Q: The target is an HMA domain-containing protein from Clostridium: MKSIIKICNMESHRDSNLIQETVANNSGVIASEISLEKKEVVIIYNEAFLNIQEIIDSIEDLGYVVIESKL

The starting binder is an antibody Fv: VH: EVQLVQSGAEVKKPGSSVKVSCKASGGADFSPALSWVRQAPGQGLEWMGGIYRRIGKTNYAQKFQGRVTITADESTSTAYMELSSLRSEDTAVYYCARIRGRYKDNDSWGQGTLVTVSS VL: NFMLTQPHSVSESPGKTVTISCTRSSGSIDSYKMYWYQQRPGSAPTTVIYRNDNRPSGVPDRFSGSIDSSSNSASLTISGLKTEDEADYYCQSHGRSTKYMVFGGGTKLTVL

In silico complex, binder last:
């Protein structure tokens, strides 16, 4: 499964590193890639073990704001 | 459940500053963020700024940039909002709020702090 | 920047249904979550709807939220109106920058 998440307040490399680490800590994430310019995170994950809302919740728990994503 | 308790009402002269405190119950942190919102008499809610401790960010509404300072003391679970160069238009009730509800968490609002600016 | 526009007031009889609108001036309402707050006179606001259509614990199920992409608006619907529902209601959302929360101007609900 592939999802693209927009994060409004991802502004620096520090933000991208923290978000990438947080995403990777979710069991079922296969890969992720961040575009700081687009404010986007692309996530490849196993939907049998993880839904995208769990990943979104983990990002929002830090104080980041997730805008509704597209597939 | 997190309760937010604010400092008491204040009367200030124009040109002075005010610092309002907001304490979270039970040693709770302010995650994901703590916001400050004011409401002038008979008016709506106006966001002033917020502190996002876990990500090391403090953000201010453009209208208040340069006059407002938001800080937090983790050891006392207390946040502060300081507004300088007060004018009569700054007369309002000032709320702290943990606003960003999720499925499992409820928002929390402080009781409000009336700040009156009069000559 | 964007604005959230609400009617200044609405009224309806007990037991009836009322809908309070909130129109977003720019940015798609499908992309930016909508929140609704109730404020009774002399009290702090409380959240009645979060993330478009979710109720916090303790909010009656007669409160519901919805969005409409074609009008770029959100709605708070209160069915089975009670006199205790008489309050000011505010919508709130975020823009592209999370640095700003924007509130609507508020709607005074009168239950007659």
């Amino acid at each position: 499964m592939k999802s693209i998440i927009k994060i409004c307040n991802m502004e620096s490399h520090r933000d991208s590193n923290l978000i990438q680490e947080t995403v990777a800590n979710n069991s079922g994430v296969i890969a992720s890639e961040i575009s700081l310019e687009k404010k986007e995170v692309v996530i490849i994950y196993n939907e049998a073990f993880l839904n995208i809302q769990e990943i979104i919740d983990s990002i929002e728990d830090l104080g980041y704001v997730v805008i509704e994503s597209k597939l | 459940e997190v309760q937010l308790v604010q400092s008491g009402a204040e009367v200030k002269k124009p040109g002075s500053s005010v610092k309002v405190s907001c304490k979270a119950s039970g040693g709770a942190d302010f995650s994901p963020a703590l916001s400050w919102v004011r409401q002038a008499p008979g008016q709506g809610l106006e966001w002033m700024g917020g502190i996002y401790r876990r990500i090391g960010k403090t953000n201010y509404a453009q209208k208040f940039q340069g006059r407002v300072t938001i800080t937090a003391d983790e050891s006392t679970s207390t946040a502060y909002m300081e507004l300088s160069s007060l004018r009569s238009e700054d007369t309002a009730v000032y709320y702290c709020a943990r606003i960003r509800g999720r499925y499992k968490d409820n928002d929390s609002w402080g009781q409000g702090t009336l700040v009156t600016v009069s000559s | 920047n964007f604005m959230l526009t609400q009617p200044h007031s609405v009224s309806e009889s007990p037991g009836k249904t009322v809908t309070i609108s909130c129109t977003r001036s720019s940015g798609s309402i499908d992309s930016y979550k909508m929140y609704w707050y109730q404020q009774r006179p002399g009290s702090a606001p409380t959240t009645v709807i979060y993330r478009n259509d979710n109720r916090p614990s303790g909010v009656p199920d007669r409160f519901s939220g919805s969005i409409d992409s074609s009008s770029n608006s959100a709605s708070l619907t209160i069915s089975g109106l009670k006199t205790e529902d008489e309050a000011d209601y505010y919508c709130q959302s975020h823009g592209r920058s999370t640095k700003y929360m924007v509130f609507g101007g508020g709607t005074k609900l009168t239950v007659l």

How does it sit on the target?

A: The model cannot place it with confidence. All structures and effects on binding here come from a computational model, not from measurement. H: and L: mark the binder's heavy and light chains, unprefixed residues are the target's, and numbering runs sequentially along each chain.

Q: What comes of swapping in H:R54L, H:R102V and L:Y32S?

A: The design ranks worse, so the start remains the baseline, the best design so far. The swaps remove positive charges from CDR-H2 and CDR-H3 and an aromatic ring from CDR-L1, but neither version has a reliable pose to explain the result.

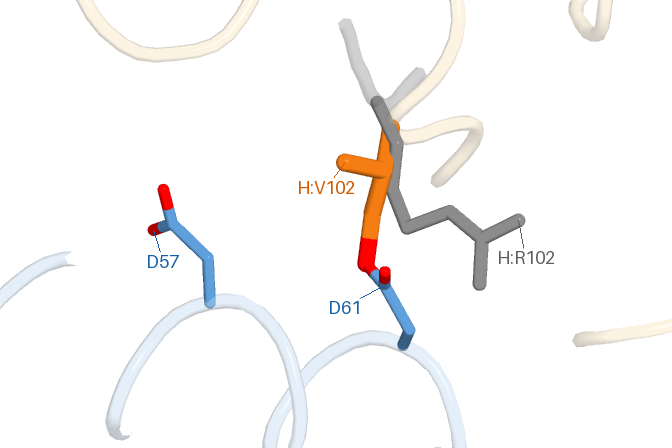
H:R102V near Asp57 and Asp61, with the old binder overlaid on the new pose, the old side chain gray, the new one orange and target residues blue. In every panel, a dashed line is a polar contact in that particular model; the discussion ignores those that don't recur across predictions.

Q: And L:K99N, in CDR-L3?

A: Predicted binding is about the same, and the swap is not kept. The shorter, neutral asparagine only grazes Asn9, Gly63 and Val65.

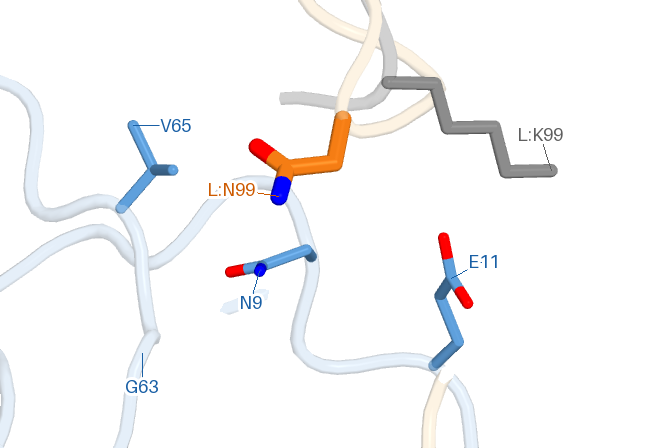
L:K99N with target residues Asn9, Glu11, Gly63 and Val65.

Q: How about H:K57T, H:R102H and L:T98S together?

A: Binding is predicted to be weaker, and the baseline stays. Again the heavy-chain loops lose positive charge, but with no trustworthy pose, no contact can be blamed.

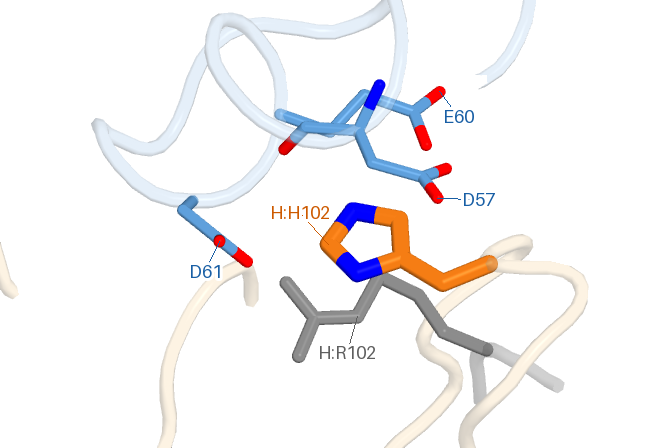
H:R102H beside the target's Asp57, Glu60 and Asp61.

Q: What does H:S31K do in CDR-H1?

A: It ranks far better and becomes the baseline. The binder now has a defined pose, yet H:Lys31 makes no consistent target contact. Its charge may suit the acidic patch of Asp57, Glu60 and Asp61, though that is only an inference.

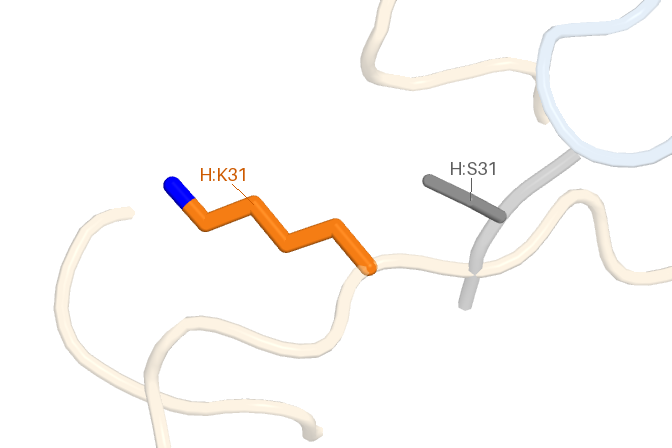
H:S31K, with the old binder overlaid on the new pose and no target residue close enough to draw.

Q: What follows from L:D30N, L:K33F and L:Y100D?

A: The modelled interaction gets stronger, and all three carry forward. In CDR-L1, L:Lys33 lay against Ile67, whereas L:Phe33 rests on Val66 and Glu68, plausibly giving that stretch a broader nonpolar partner. L:Asn30 loses the aspartate's faint touch on Glu68, and L:100 in CDR-L3 has no stable contact either way. This step alone cannot divide the credit.

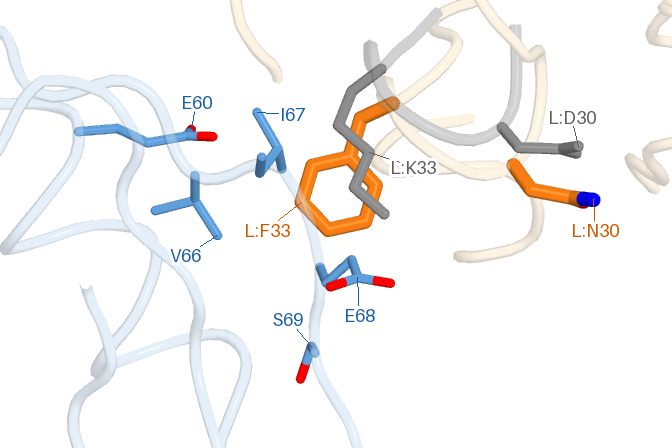
L:K33F and L:D30N with Glu60 and the target stretch from Val66 to Ser69.

Q: Suppose only the lysine returns, with L:F33K?

A: That is predicted to bind worse, so phenylalanine stays. Lysine merely brushes Val66 and Glu68, and L:Tyr50 loses its contact with Gln53. This isolates the phenylalanine's value, which probably lies in how its ring packs.

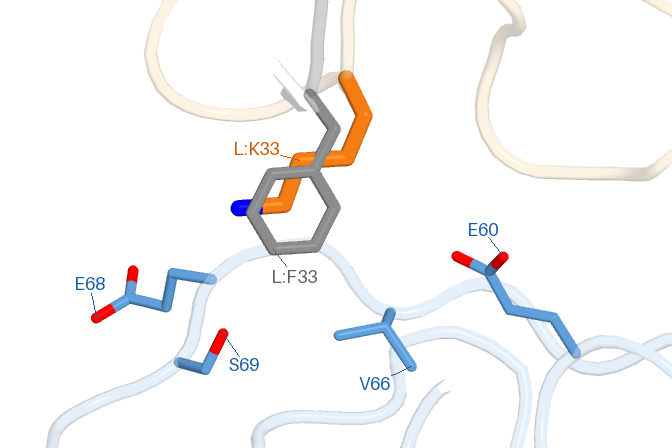
L:F33K near the target's Glu60, Val66, Glu68 and Ser69.

Q: What about H:K104G with L:R51H?

A: The pair ranks far worse and is dropped. In CDR-H3, glycine gives up the salt bridge from H:Lys104 to Glu54. In CDR-L2, L:Arg51 formed salt bridges with Asp57 and Glu60 on a target helix; histidine hydrogen-bonds to Gln53 and Glu60 and still meets Ile56, but makes neither bridge. The lost charge pairs seem to outweigh new ones from H:Lys57 to Glu11 and Asp15.

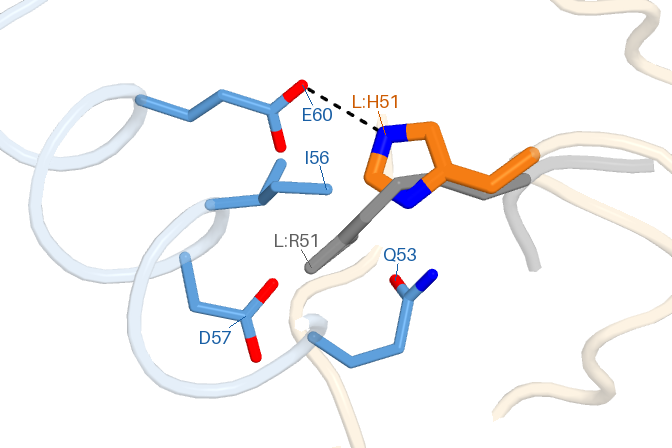
L:R51H with the target's Gln53, Ile56, Asp57 and Glu60.

Q: And H:R98K, H:R100H and L:R51N?

A: By the model, this design is far less likely to bind, so the baseline holds. In CDR-H3, H:Arg98 paired with Asp61 and H:Arg100 with Glu60, while L:Arg51 held Asp57 and Glu60. Without them the pose becomes uncertain, suggesting that these arginines collectively anchor the binder on the acidic helix.

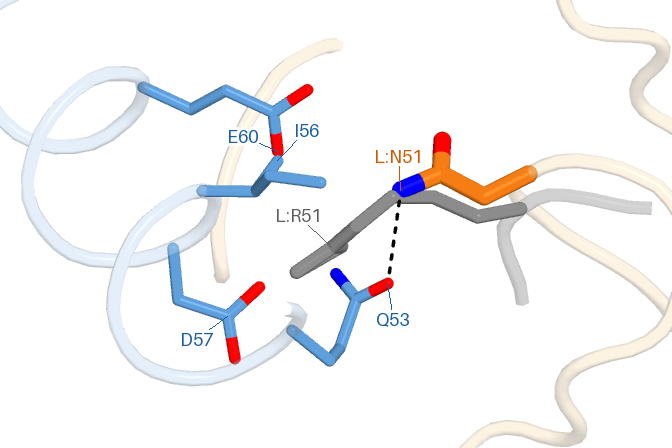
L:R51N alongside target residues Gln53, Ile56, Asp57 and Glu60.

Q: How do H:A33I and L:T98S fare?

A: They are predicted to bind more tightly, and both are kept. In CDR-H1, H:Ala33 hardly reached Asp61; the larger isoleucine settles on Gly63, where the lack of a side chain allows a close approach. The light touch of L:98 moves from Gly63 and Val65 to Cys8 and Asn9.

The pose shifts too. H:Tyr52 meets Val65, H:Lys57 pairs with Glu11 and H:Arg102 hydrogen-bonds to the Asp57 backbone, while H:Ile55 and H:Lys104 lose packing. The gain may belong to the whole rearrangement.

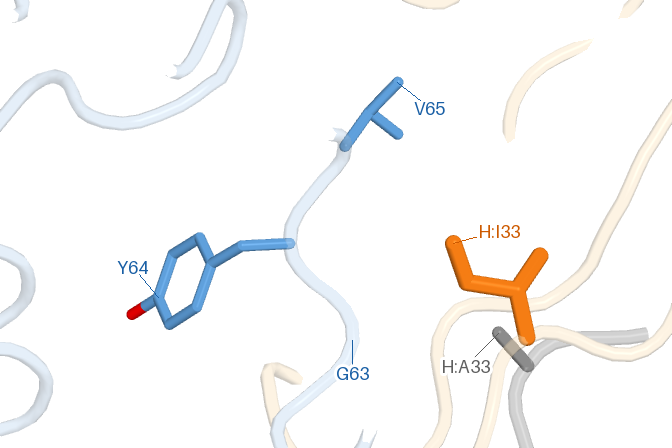
H:A33I near Gly63, Tyr64 and Val65, with the old binder overlaid on the new pose.

Q: What happens with H:P32G, H:G101R and L:K99P?

A: This step ranks better and sets a new baseline. H:Arg101 forms a salt bridge with Glu60, and L:Pro99 nestles against Asn9 and Val65, both from positions that had no stable contact. H:Gly32 loses the proline's slight contact with Glu60 and Asp61.

Elsewhere, H:Ile55 regains Leu62 and Gly63 and H:Lys57 adds Asp15, while H:Tyr52 leaves Val65 and H:Arg102 loses its bonds to Glu60 and the Asp57 backbone. Both the added charge and the proline's packing could contribute.

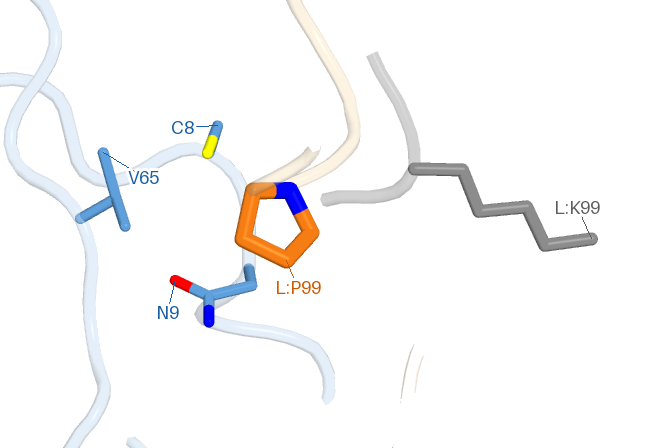
L:K99P near Cys8, Asn9 and Val65, with the old binder overlaid on the new pose.

Q: What is the effect of H:R54K and H:R102P?

A: The modelled interaction gets far weaker, and neither is kept. H:Lys54 lies against Leu62 as arginine did. H:Arg102, however, rested on Asp57 and paired with Asp61, whereas proline only skims Asp57. The bridge from H:Arg101 to Glu60 also goes, so a disturbed CDR-H3 is the likelier cause.

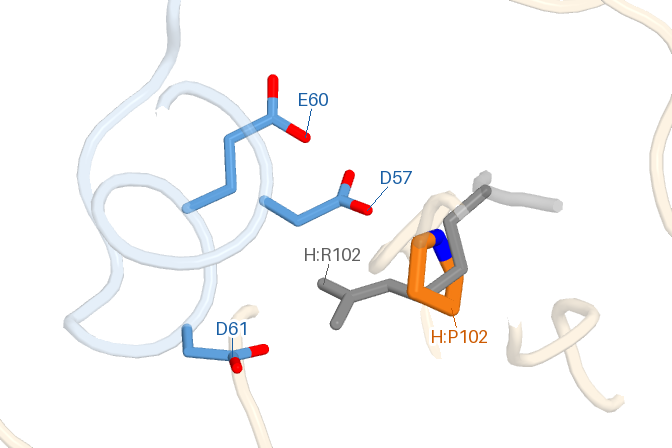
H:R102P with the target's Asp57, Glu60 and Asp61.

Q: And reversing a charge in CDR-L3, with L:R96D?

A: It ranks far worse and is discarded. Either side chain makes only glancing contact with Lys6, Cys8 and Ile67, so local packing explains little. Farther off, H:Arg101 loses Glu60 and L:Pro99 loses Asn9. The reversal may weaken attraction to a largely acidic site.

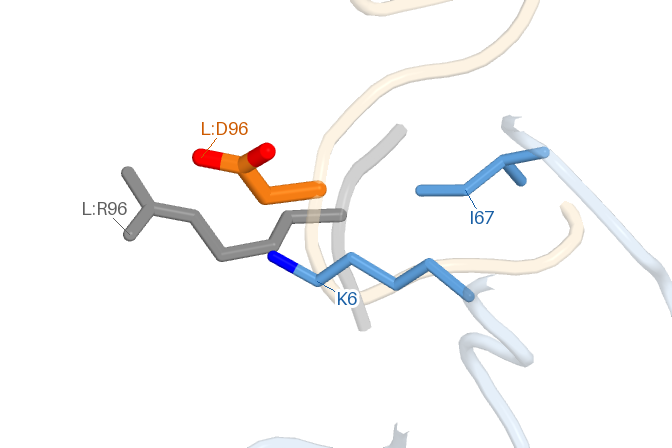
L:R96D beside the target's Lys6 and Ile67.

Q: Where do L:N30T, L:F33K and L:S97D lead?

A: To weaker predicted binding, leaving the baseline unchanged. L:Phe33 by now packs against Ile56 and Val66 through Ser69, with a backbone-to-backbone hydrogen bond to Ile67. Lysine trades that for a Glu60 salt bridge and a bond to the Val66 backbone. L:Thr30 has no lasting contact, and L:Asp97 has only faint ones. The pose shifts, breaking the bridges from H:Lys57 to Asp15 and H:Arg101 to Glu60. The new contacts apparently fail to cover these losses.

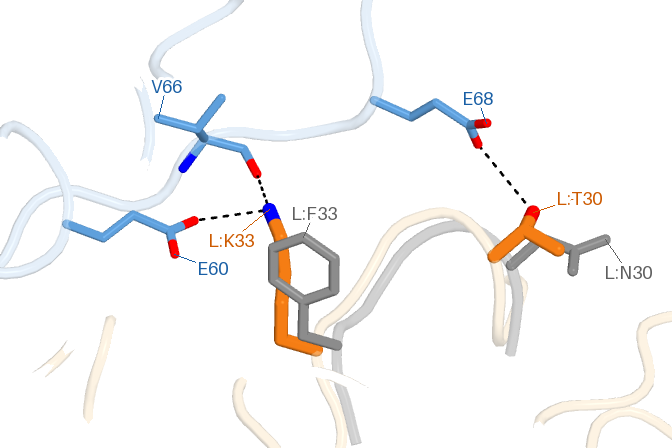
L:F33K and L:N30T near Glu60, Val66 and Glu68, with the old binder overlaid on the new pose.

Q: What does H:R102I do alone?

A: The design is predicted to bind far more weakly, so arginine stays. Isoleucine still lies on Asp57 but cannot pair with Asp61, and again H:Arg101 loses Glu60 and L:Pro99 loses Asn9. With valine, histidine and proline also appearing in lower-ranked designs, this position seems to need arginine's charge and reach.

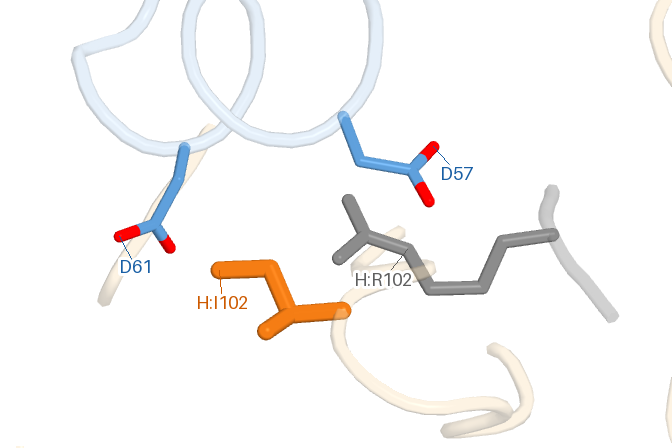
H:R102I near Asp57 and Asp61, with the old binder overlaid on the new pose.

Q: How about H:R54N, L:Y32I and L:F33M?

A: That combination ranks far worse and is set aside. H:Asn54 keeps Leu62 and adds a bond to the Asp61 backbone, but neighbouring H:Ile55 comes off Leu62 and Gly63. L:Ile32 scarcely reaches Ile67, where tyrosine packed, and L:Met33 keeps the ring's contacts except Ile56. H:Arg101 also loses Glu60. The cost may be spread over several loops.

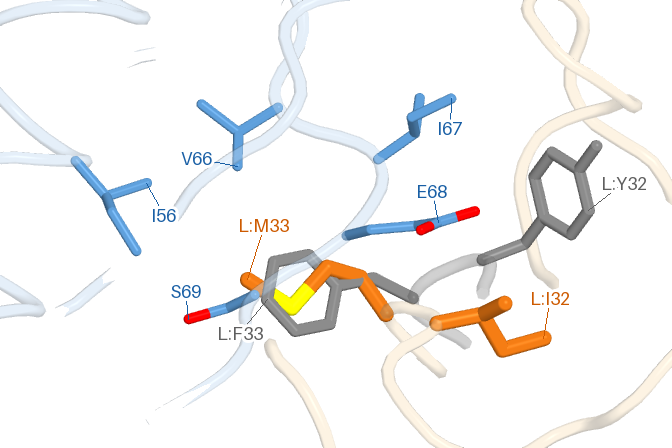
L:F33M and L:Y32I with the target's Ile56 and Val66 through Ser69.

Q: And H:R100K, L:F33Y and L:R51Y?

A: The model makes binding far less likely, so none carries forward. H:Lys100 lacks the bridge that arginine now makes to Asp61, despite having the same charge. L:Tyr51 keeps Ile56 and hydrogen-bonds to Glu60, but the bridges to Asp57 and Glu60 vanish, as does that of H:Arg101. L:Tyr33 bonds to the Ser69 backbone and leaves Ile56. Lost charge pairing is a plausible cause, though no swap is isolated.

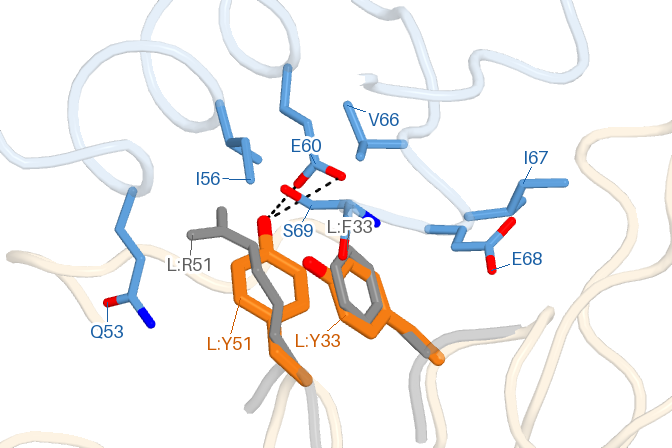
L:F33Y and L:R51Y with the target's Gln53, Ile56, Glu60 and Val66 through Ser69.

Q: What about L:S97D by itself?

A: Predicted binding is far worse, and serine stays. It only brushed Cys8, Glu11 and Lys39 from CDR-L3, while aspartate gains a salt bridge to Lys6 and L:Pro99 slips from Asn9 to Cys8. These contacts do not explain so large a drop; extra negative charge in this part of the loop may be unfavorable.

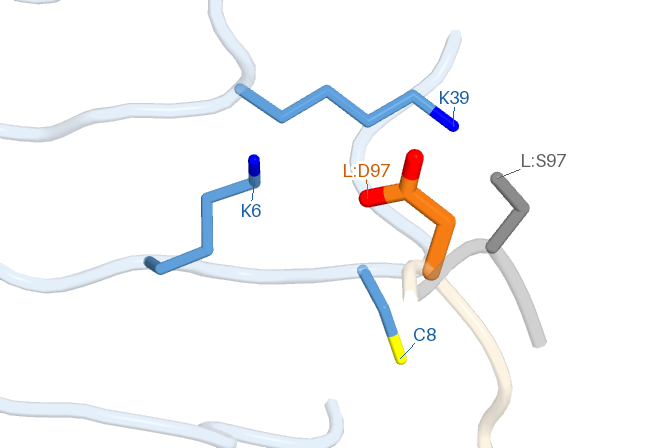
L:S97D among the target's Lys6, Cys8 and Lys39.

Q: Which design is best overall?

A: The one carrying H:S31K, H:P32G, H:A33I, H:G101R, L:D30N, L:K33F, L:T98S, L:K99P and L:Y100D. It ranks far better than the start, and its interface is predicted with confidence.

Its sequence is: VH: EVQLVQSGAEVKKPGSSVKVSCKASGGADFKGILSWVRQAPGQGLEWMGGIYRRIGKTNYAQKFQGRVTITADESTSTAYMELSSLRSEDTAVYYCARIRRRYKDNDSWGQGTLVTVSS VL: NFMLTQPHSVSESPGKTVTISCTRSSGSINSYFMYWYQQRPGSAPTTVIYRNDNRPSGVPDRFSGSIDSSSNSASLTISGLKTEDEADYYCQSHGRSSPDMVFGGGTKLTVL

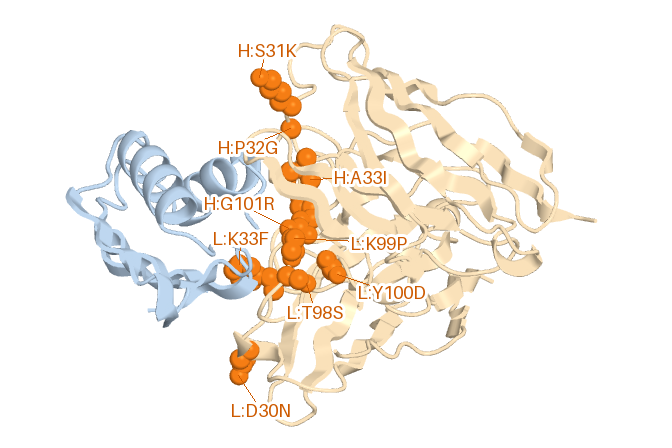
The final complex, with the target pale blue, the binder pale orange and side chains that differ from the start as orange spheres.

Q: So what does this target want from a binder?

A: The predictions favor arginines facing the acidic helix: H:Arg100 and H:Arg102 at Asp61, H:Arg101 at Glu60, and L:Arg51 at Asp57 and Glu60. H:Lys57 adds pairing with Glu11 and Asp15, and H:Lys31 helps without a stable contact.

Beside those charges, they favor close packing. H:Ile33, H:Tyr52, H:Arg54 and H:Ile55 cover Leu62 through Tyr64, while L:His94 and L:Pro99 meet Val65. The aromatic L:Tyr32 and L:Phe33 lie on the strand at Ile67, with the phenylalanine also reaching Ile56.

They disfavor replacing the helix-facing arginines, putting lysine at L:33, or placing aspartate at L:96 or L:97, even where the swap creates a new salt bridge.